Designing a nanobody against an iclR-type HTH protein

The target is the HTH iclR-type domain-containing protein from Candidatus Bathyarchaeota archaeon.

Target sequence: MERSEELERVDRFLEYLAVDRGWHTLEECAGVLGVGLDTAREVVRLLASVGFVDYDEGRGVVRISPDLAGFIVESP

Starting nanobody, numbered sequentially along the chain: QVQLVESGGGPVEAGGSLRLSCAASGRTDDIFMLAWFRQAPGKEREFLSVLIWSSGLTSIADSVKGRFTMSRDPAKITVYLQMNGLKPEDTAVYYCAATNDPGKDADRVEDYFDDWGQGTQVTVSS

Co-folded model of the target and the binder:
Amino acid sequence: MERSEELERVDRFLEYLAVDRGWHTLEECAGVLGVGLDTAREVVRLLASVGFVDYDEGRGVVRISPDLAGFIVESP
Amino acid sequence: QVQLVESGGGPVEAGGSLRLSCAASGRTDDIFMLAWFRQAPGKEREFLSVLIWSSGLTSIADSVKGRFTMSRDPAKITVYLQMNGLKPEDTAVYYCAATNDPGKDADRVEDYFDDWGQGTQVTVSS
């Protein structure tokens, strides 16, 4: 997979979470990212570490950070 | 590899402002995130802010939220850290860092970042 395609998937994933701000399962996140579950976990861990998402590892669910929801500009 | 060069540091009086710049060169097509960290003498490196290059979205650490903001100039492959209301405790070497791997496995936030600048010194006097 080309690097630019990976980067576009992360942007699309964050937009997806911003449209529906509730909790999403990691399996759903993997589907949206187009990657395996282990890769999705690592992407989500990075995004959580830098403050873009909340990740509840015990429940296996992810949501957009409340601080970011107002800054994600437009959905297609 | 991405090469990163910070600038804009220096002495400043408490309450003052500085804008740091970080210019990226080399293999910049692969940049996923650019971030600012700082390290004061005798302390661990502290995460301050991150920007996703493709969208310009930013996240700011709670410790500096309201005083520091991060932005970019896409024409120059450059990011900025605007620092307002500076305090003596902001005295540190400020680092720019980049990662090109959204799926990287790491434990500490700083370990997600592969490329680092040499740093620029900010010294805040009373």
């Amino acid at each position: 997979m080309e690097r630019s395609e990976e980067l576009e998937r992360v942007d699309r994933f964050l937009e997806y979470l911003a449209v529906d701000r509730g909790w999403h399962t990691l399996e759903e996140c993997a589907g949206v990212l187009g990657v395996g579950l282990d890769t999705a976990r690592e992407v989500v861990r990075l995004l959580a570490s830098v403050g873009f998402v909340d990740y509840d590892e015990g429940r296996g669910v992810v949501r957009i950070s409340p601080d970011l929801a107002g800054f994600i500009v437009e959905s297609p | 590899q991405v090469q990163l060069v910070e600038s804009g540091g220096g002495p400043v009086e408490a309450g003052g402002s500085l804008r740091l710049s970080c210019a990226a060169s080399g293999r910049t097509d692969d940049i996923f995130m650019l971030a600012w960290f700082r390290q004061a003498p005798g302390k661990e490196r502290e995460f301050l802010s991150v920007l996703i290059w493709s969208s310009g979205l930013t996240s700011i650490a709670d410790s500096v939220k309201g005083r520091f903001t991060m932005s970019r100039d896409p024409a120059k492959i450059t990011v900025y850290l605007q620092m307002n209301g500076l305090k003596p405790e902001d005295t540190a070497v400020y680092y720019c860092a980049a990662t090109n791997d959204p799926g990287k496995d790491a434990d500490r936030v700083e370990d997600y970042f592969d490329d680092w600048g040499q740093g620029t010194q900010v010294t805040v006097s009373s």

All structures and binding effects here come from computational prediction, and none is an experimental measurement.

Problem: What happens when the binder takes F32->Y in CDR1 and S59->Y in CDR2?

Solution: Predicted binding is much weaker. In the parent sequence, F32 rests on target L7, V10 and L46, while S59 hydrogen-bonds to the target's V50 backbone. The variant cannot be placed reliably, so its contacts are unknown, though both sites may lack room for tyrosine.

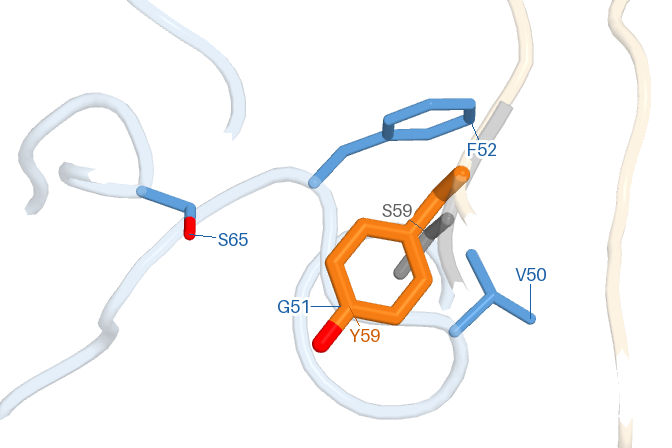
S59->Y near target V50, G51 and F52, with the old side chain gray, the new one orange and the target blue. The close-ups each come from a single predicted structure, whose polar contacts are dashed; the text goes by what most predictions agree on, which may be fewer bonds.

Problem: How does the binder fare with D105->L and A106->Y in CDR3?

Solution: This pair greatly weakens predicted binding. Leucine touches target R45 but cannot keep the aspartate's salt bridge to it, and the backbone hydrogen bond from binder position 106 to R45 disappears. Greasy side chains probably suit this charged patch poorly.

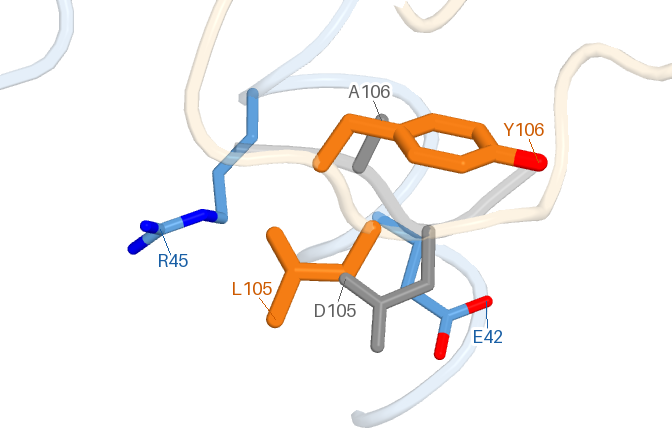
D105->L and A106->Y with target E42 and R45.

Problem: What follows from two threonines in CDR2, S54->T and L57->T?

Solution: Predicted binding is weaker. T54 keeps the hydrogen bond to target D11 and adds contact with L7. T57 still meets target F52 but loses I72, so the shorter side chain may cover this hydrophobic surface less well.

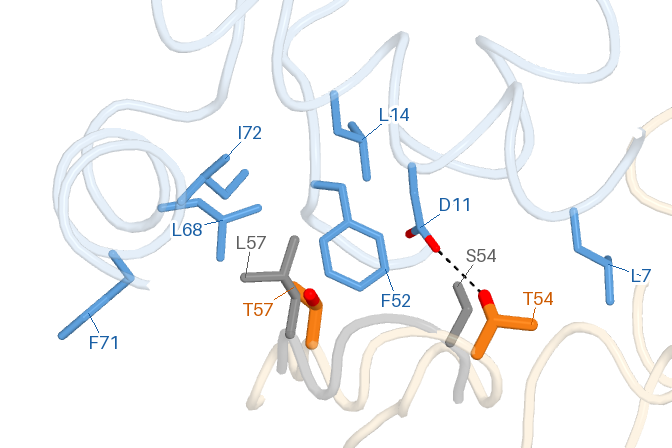
S54->T and L57->T with target L7, D11, F52 and I72.

Problem: What is the effect of S55->R in CDR2 with Y112->E in CDR3?

Solution: The variant has weaker predicted binding. R55 replaces a hydrogen bond to target D11 with salt bridges to D11 and E15. However, E112 loses the tyrosine's contact with target S49 and puts a charge against L46, and binder A106 loses its bond to target R45. These costs may outweigh the new bridges.

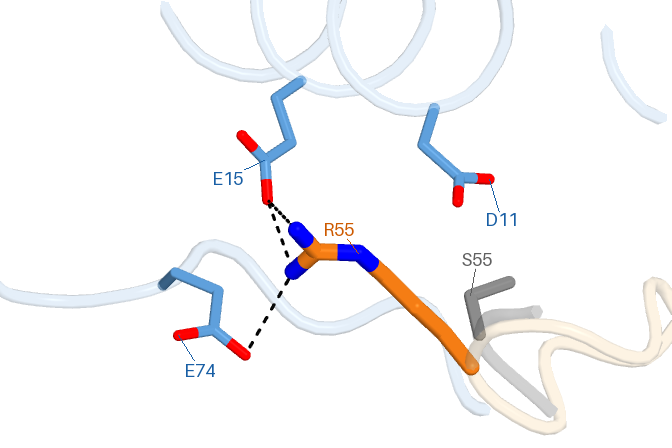
S55->R with target D11, E15 and E74.

Problem: How do F32->R in CDR1 and L57->Q in CDR2 affect binding?

Solution: Much weaker binding is predicted. R32 bonds to the target's R3 backbone and forms a salt bridge with E6, but leaves V10 and L46. Q57 loses target F52, and binder D105 loses its bridge to target R45. The new polar contacts seem a poor trade for hydrophobic ones.

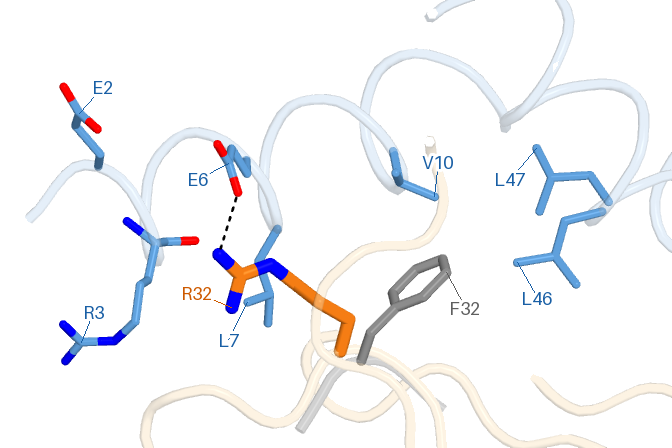
F32->R with target R3, E6, L7, V10 and L46.

Problem: What do I31->L in CDR1 and T99->N in CDR3 do?

Solution: Predicted binding is stronger, and this variant becomes the parent sequence. Binder position 31 only grazes target L7 before and after, and N99 gains just a faint contact with target L46. Nearby, binder D101 gains a salt bridge to target R3 and binder P102 settles against L7. The benefit may come indirectly from loop shape, and neither mutation can be credited alone.

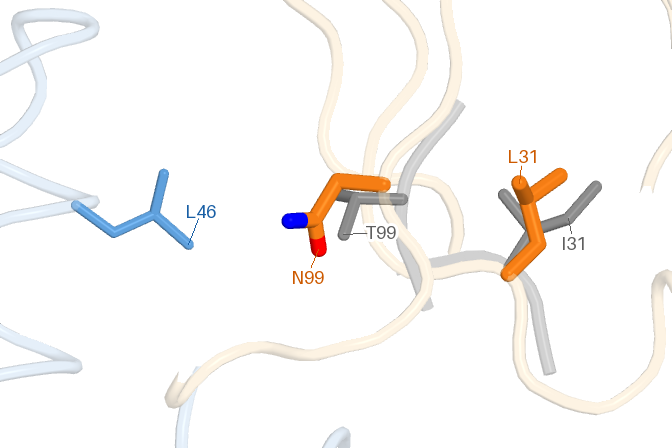
I31->L and T99->N with target L46.

Problem: What comes of pairing S59->Y in CDR2 with Y112->F in CDR3?

Solution: Predicted binding becomes far weaker. F112 keeps target L46 and S49 and adds R45. Y59 lies against target V50, G51 and F52 but lacks the serine's hydrogen bond to the backbone. That bond is the likelier loss, although the missing hydroxyl at binder position 112 could also matter.

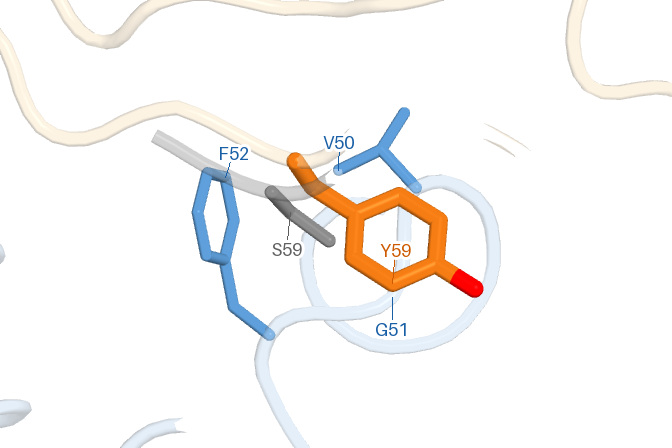
S59->Y with target V50, G51 and F52.

Problem: How does the binder respond to the larger residues of L31->W in CDR1 and V109->L in CDR3?

Solution: Its predicted binding is weaker. W31 remains at the fringe of target L7, while L109 firms up a faint contact with target V50. Yet binder D107 loses its salt bridge to target R45, and binder Y112 loses S49. The extra bulk may displace CDR3.

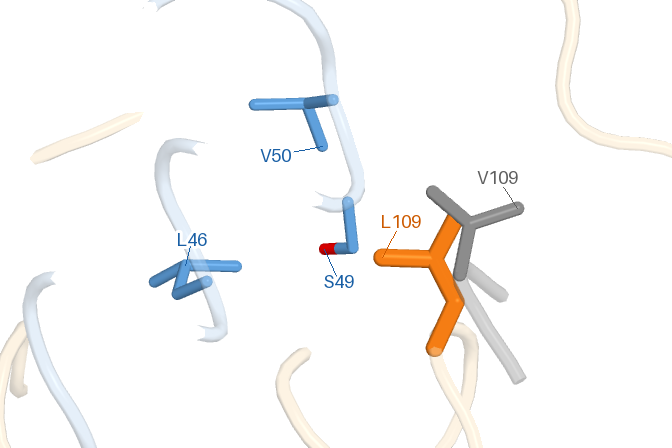
V109->L with target L46, S49 and V50.

Problem: What happens with P102->Y and Y112->V, both in CDR3?

Solution: The prediction is much weaker binding. Y102 leaves target L7 to touch V43 and hydrogen-bond to E6, while the small V112 keeps L46 but loses S49. Binder M33 and L57 also shed hydrophobic contacts. Removing a rigid proline and a broad ring together may unsettle the fit.

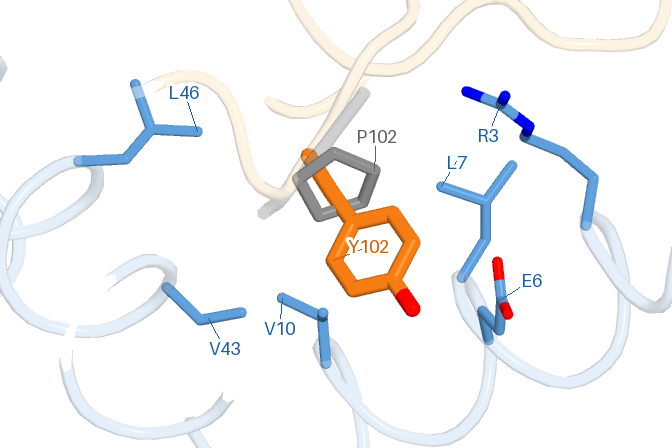
P102->Y with target E6, L7 and V43.

Problem: What results from L31->T in CDR1 and I52->F in CDR2?

Solution: Far weaker predicted binding results. T31 skims target L7 as leucine does. The new phenylalanine keeps the isoleucine's contact with target F52 and adds V10, D11 and L14. These contacts do not clearly explain the drop, though a ring against charged D11 may be unfavorable.

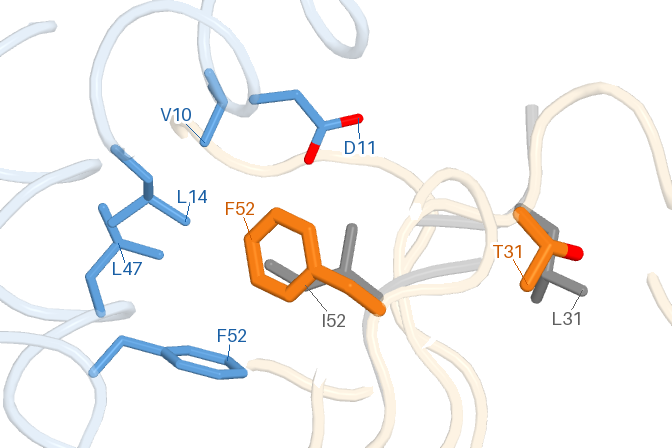
I52->F and L31->T with target V10, D11, L14 and F52.

Problem: How do I52->R in CDR2 and D105->S in CDR3 compare with the parent sequence?

Solution: They give stronger predicted binding, and both are carried forward. R52 trades contact with target F52 for a salt bridge to D11. S105 gives up the bridge to target R45 but replaces a like-charge encounter with E42 by a hydrogen bond. Both plausibly suit their acidic neighbors, though their separate effects are unknown.

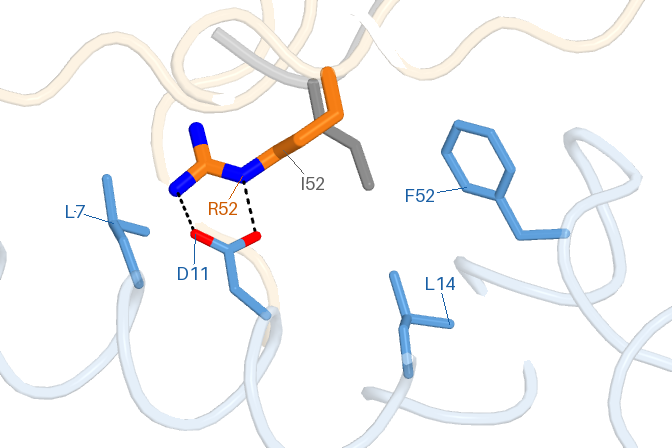
I52->R with target L7, D11, L14 and F52.

Problem: What is the result of S54->T in CDR2 with D101->L in CDR3?

Solution: Binding is predicted to be weaker. T54 loses the hydrogen bond to target D11. L101 removes a negative charge near target E6 but largely lets go of R3, and binder S105 loses its bond to target E42. Easing the repulsion apparently does not repay these losses.

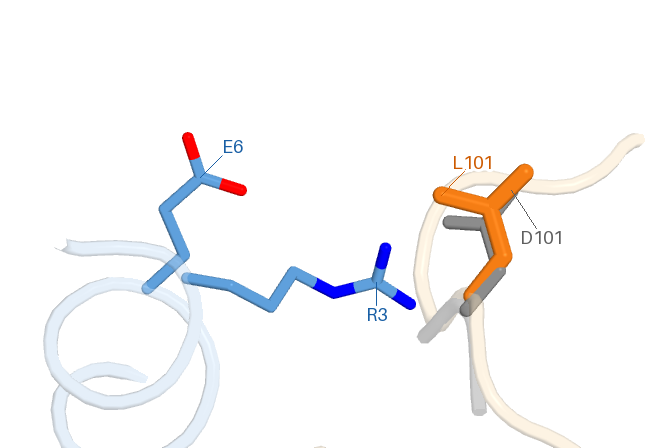
D101->L with target R3 and E6.

Problem: What do F32->Y in CDR1 and T58->E in CDR2 bring?

Solution: They leave predicted binding much weaker. Y32 keeps target L7 and V10, and binder position 58 stays at the edge of target F52 and L68. Binder M33 loses target L46, but the contacts explain little else. A hydroxyl or charge near hydrophobic surface may be costly.

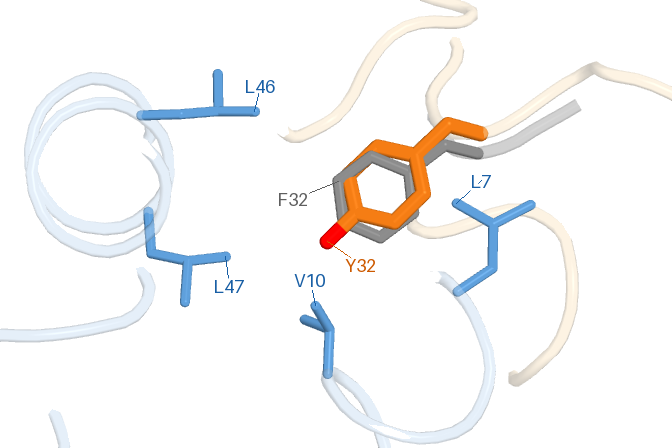
F32->Y with target L7, V10, L46 and L47.

Problem: How does CDR3 respond to G103->A and R108->E?

Solution: Stronger binding is predicted, making this the new parent sequence. A103 brushes target T39 as well as the glycine's neighbors, E42 and V43. Binder position 108 has no lasting target contact either way, while binder F32 gains target L47. The contacts leave the cause unclear, though alanine may stiffen the loop.

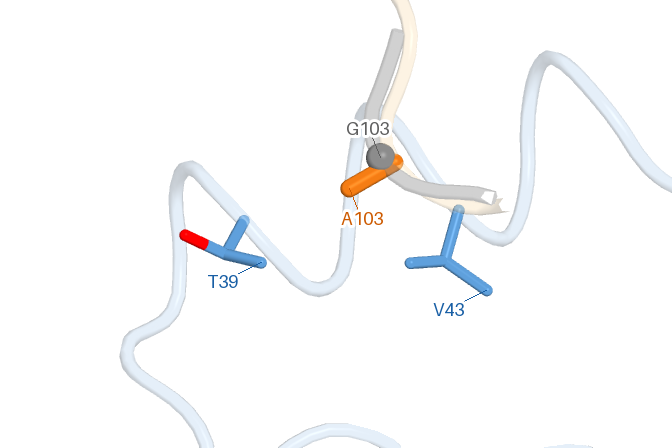
G103->A with target T39 and V43.

Problem: What follows from R52->S in CDR2 and S105->F in CDR3?

Solution: Predicted binding turns weaker. S52 touches target F52 but loses the salt bridge to D11. F105 stays against target E42 and cannot hydrogen-bond to it. Each mutation takes a polar partner from an acidic residue, which probably explains the decline.

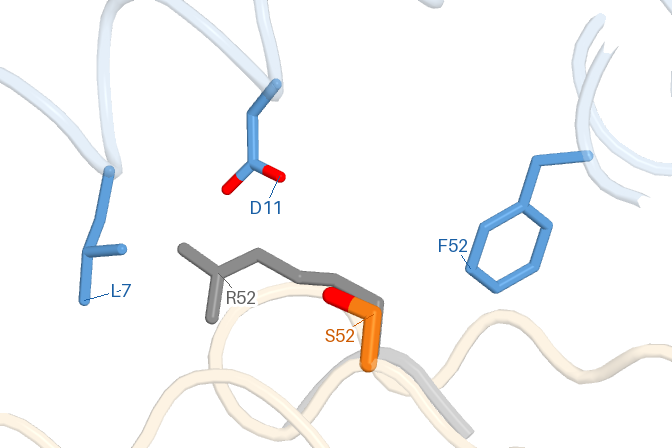
R52->S with target L7, D11 and F52.

Problem: What happens when CDR2 takes R52->N and S59->L?

Solution: The variant is far weaker in predicted binding. In the parent sequence, R52 pairs with target D11, and S59 bonds to the backbone of target V50 and G51. No reliable binding arrangement emerges for the variant, plausibly because asparagine lacks the charge and leucine lacks the hydroxyl.

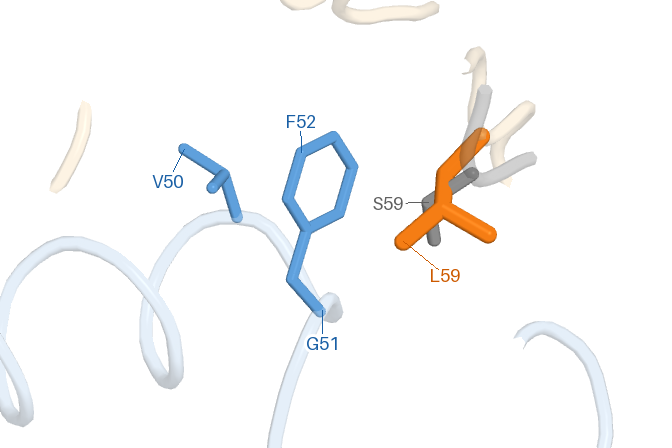
S59->L with target V50, G51 and F52.

The best design carries I31->L, I52->R, T99->N, G103->A, D105->S and R108->E. Its interface is modelled with confidence, and its predicted binding is much stronger than that of the starting nanobody.

Final sequence: QVQLVESGGGPVEAGGSLRLSCAASGRTDDLFMLAWFRQAPGKEREFLSVLRWSSGLTSIADSVKGRFTMSRDPAKITVYLQMNGLKPEDTAVYYCAANNDPAKSADEVEDYFDDWGQGTQVTVSS

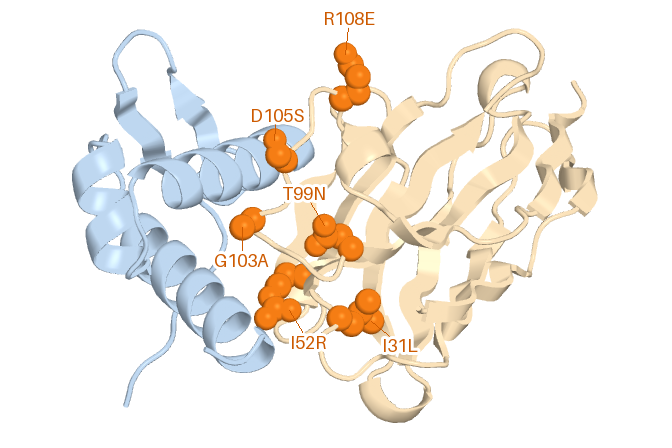
The final complex, with the target pale blue, the binder pale orange and side chains that differ from the start as orange spheres.

The predictions favor hydrophobic side chains over the target's greasy surface: binder F32 and P102 on L7 and V10, M33 on L46 and V50, L57 on F52, and Y112 on L46 and S49. Binder framework residues F47 and V50 also meet target V50, the latter from within CDR2's span.

Around that surface, they favor well-matched polar partners: binder R52 and S54 for target D11, a small hydroxyl at binder position 59 for the V50 and G51 backbone, S105 for E42, and D107 and the A106 backbone for R45.

They disfavor variants that replace binder F32, L57 or Y112, or that put large nonpolar or aromatic residues at positions 59 and 105. Because mutations come in pairs, these preferences are inferences, and an added contact does not by itself mean stronger predicted binding.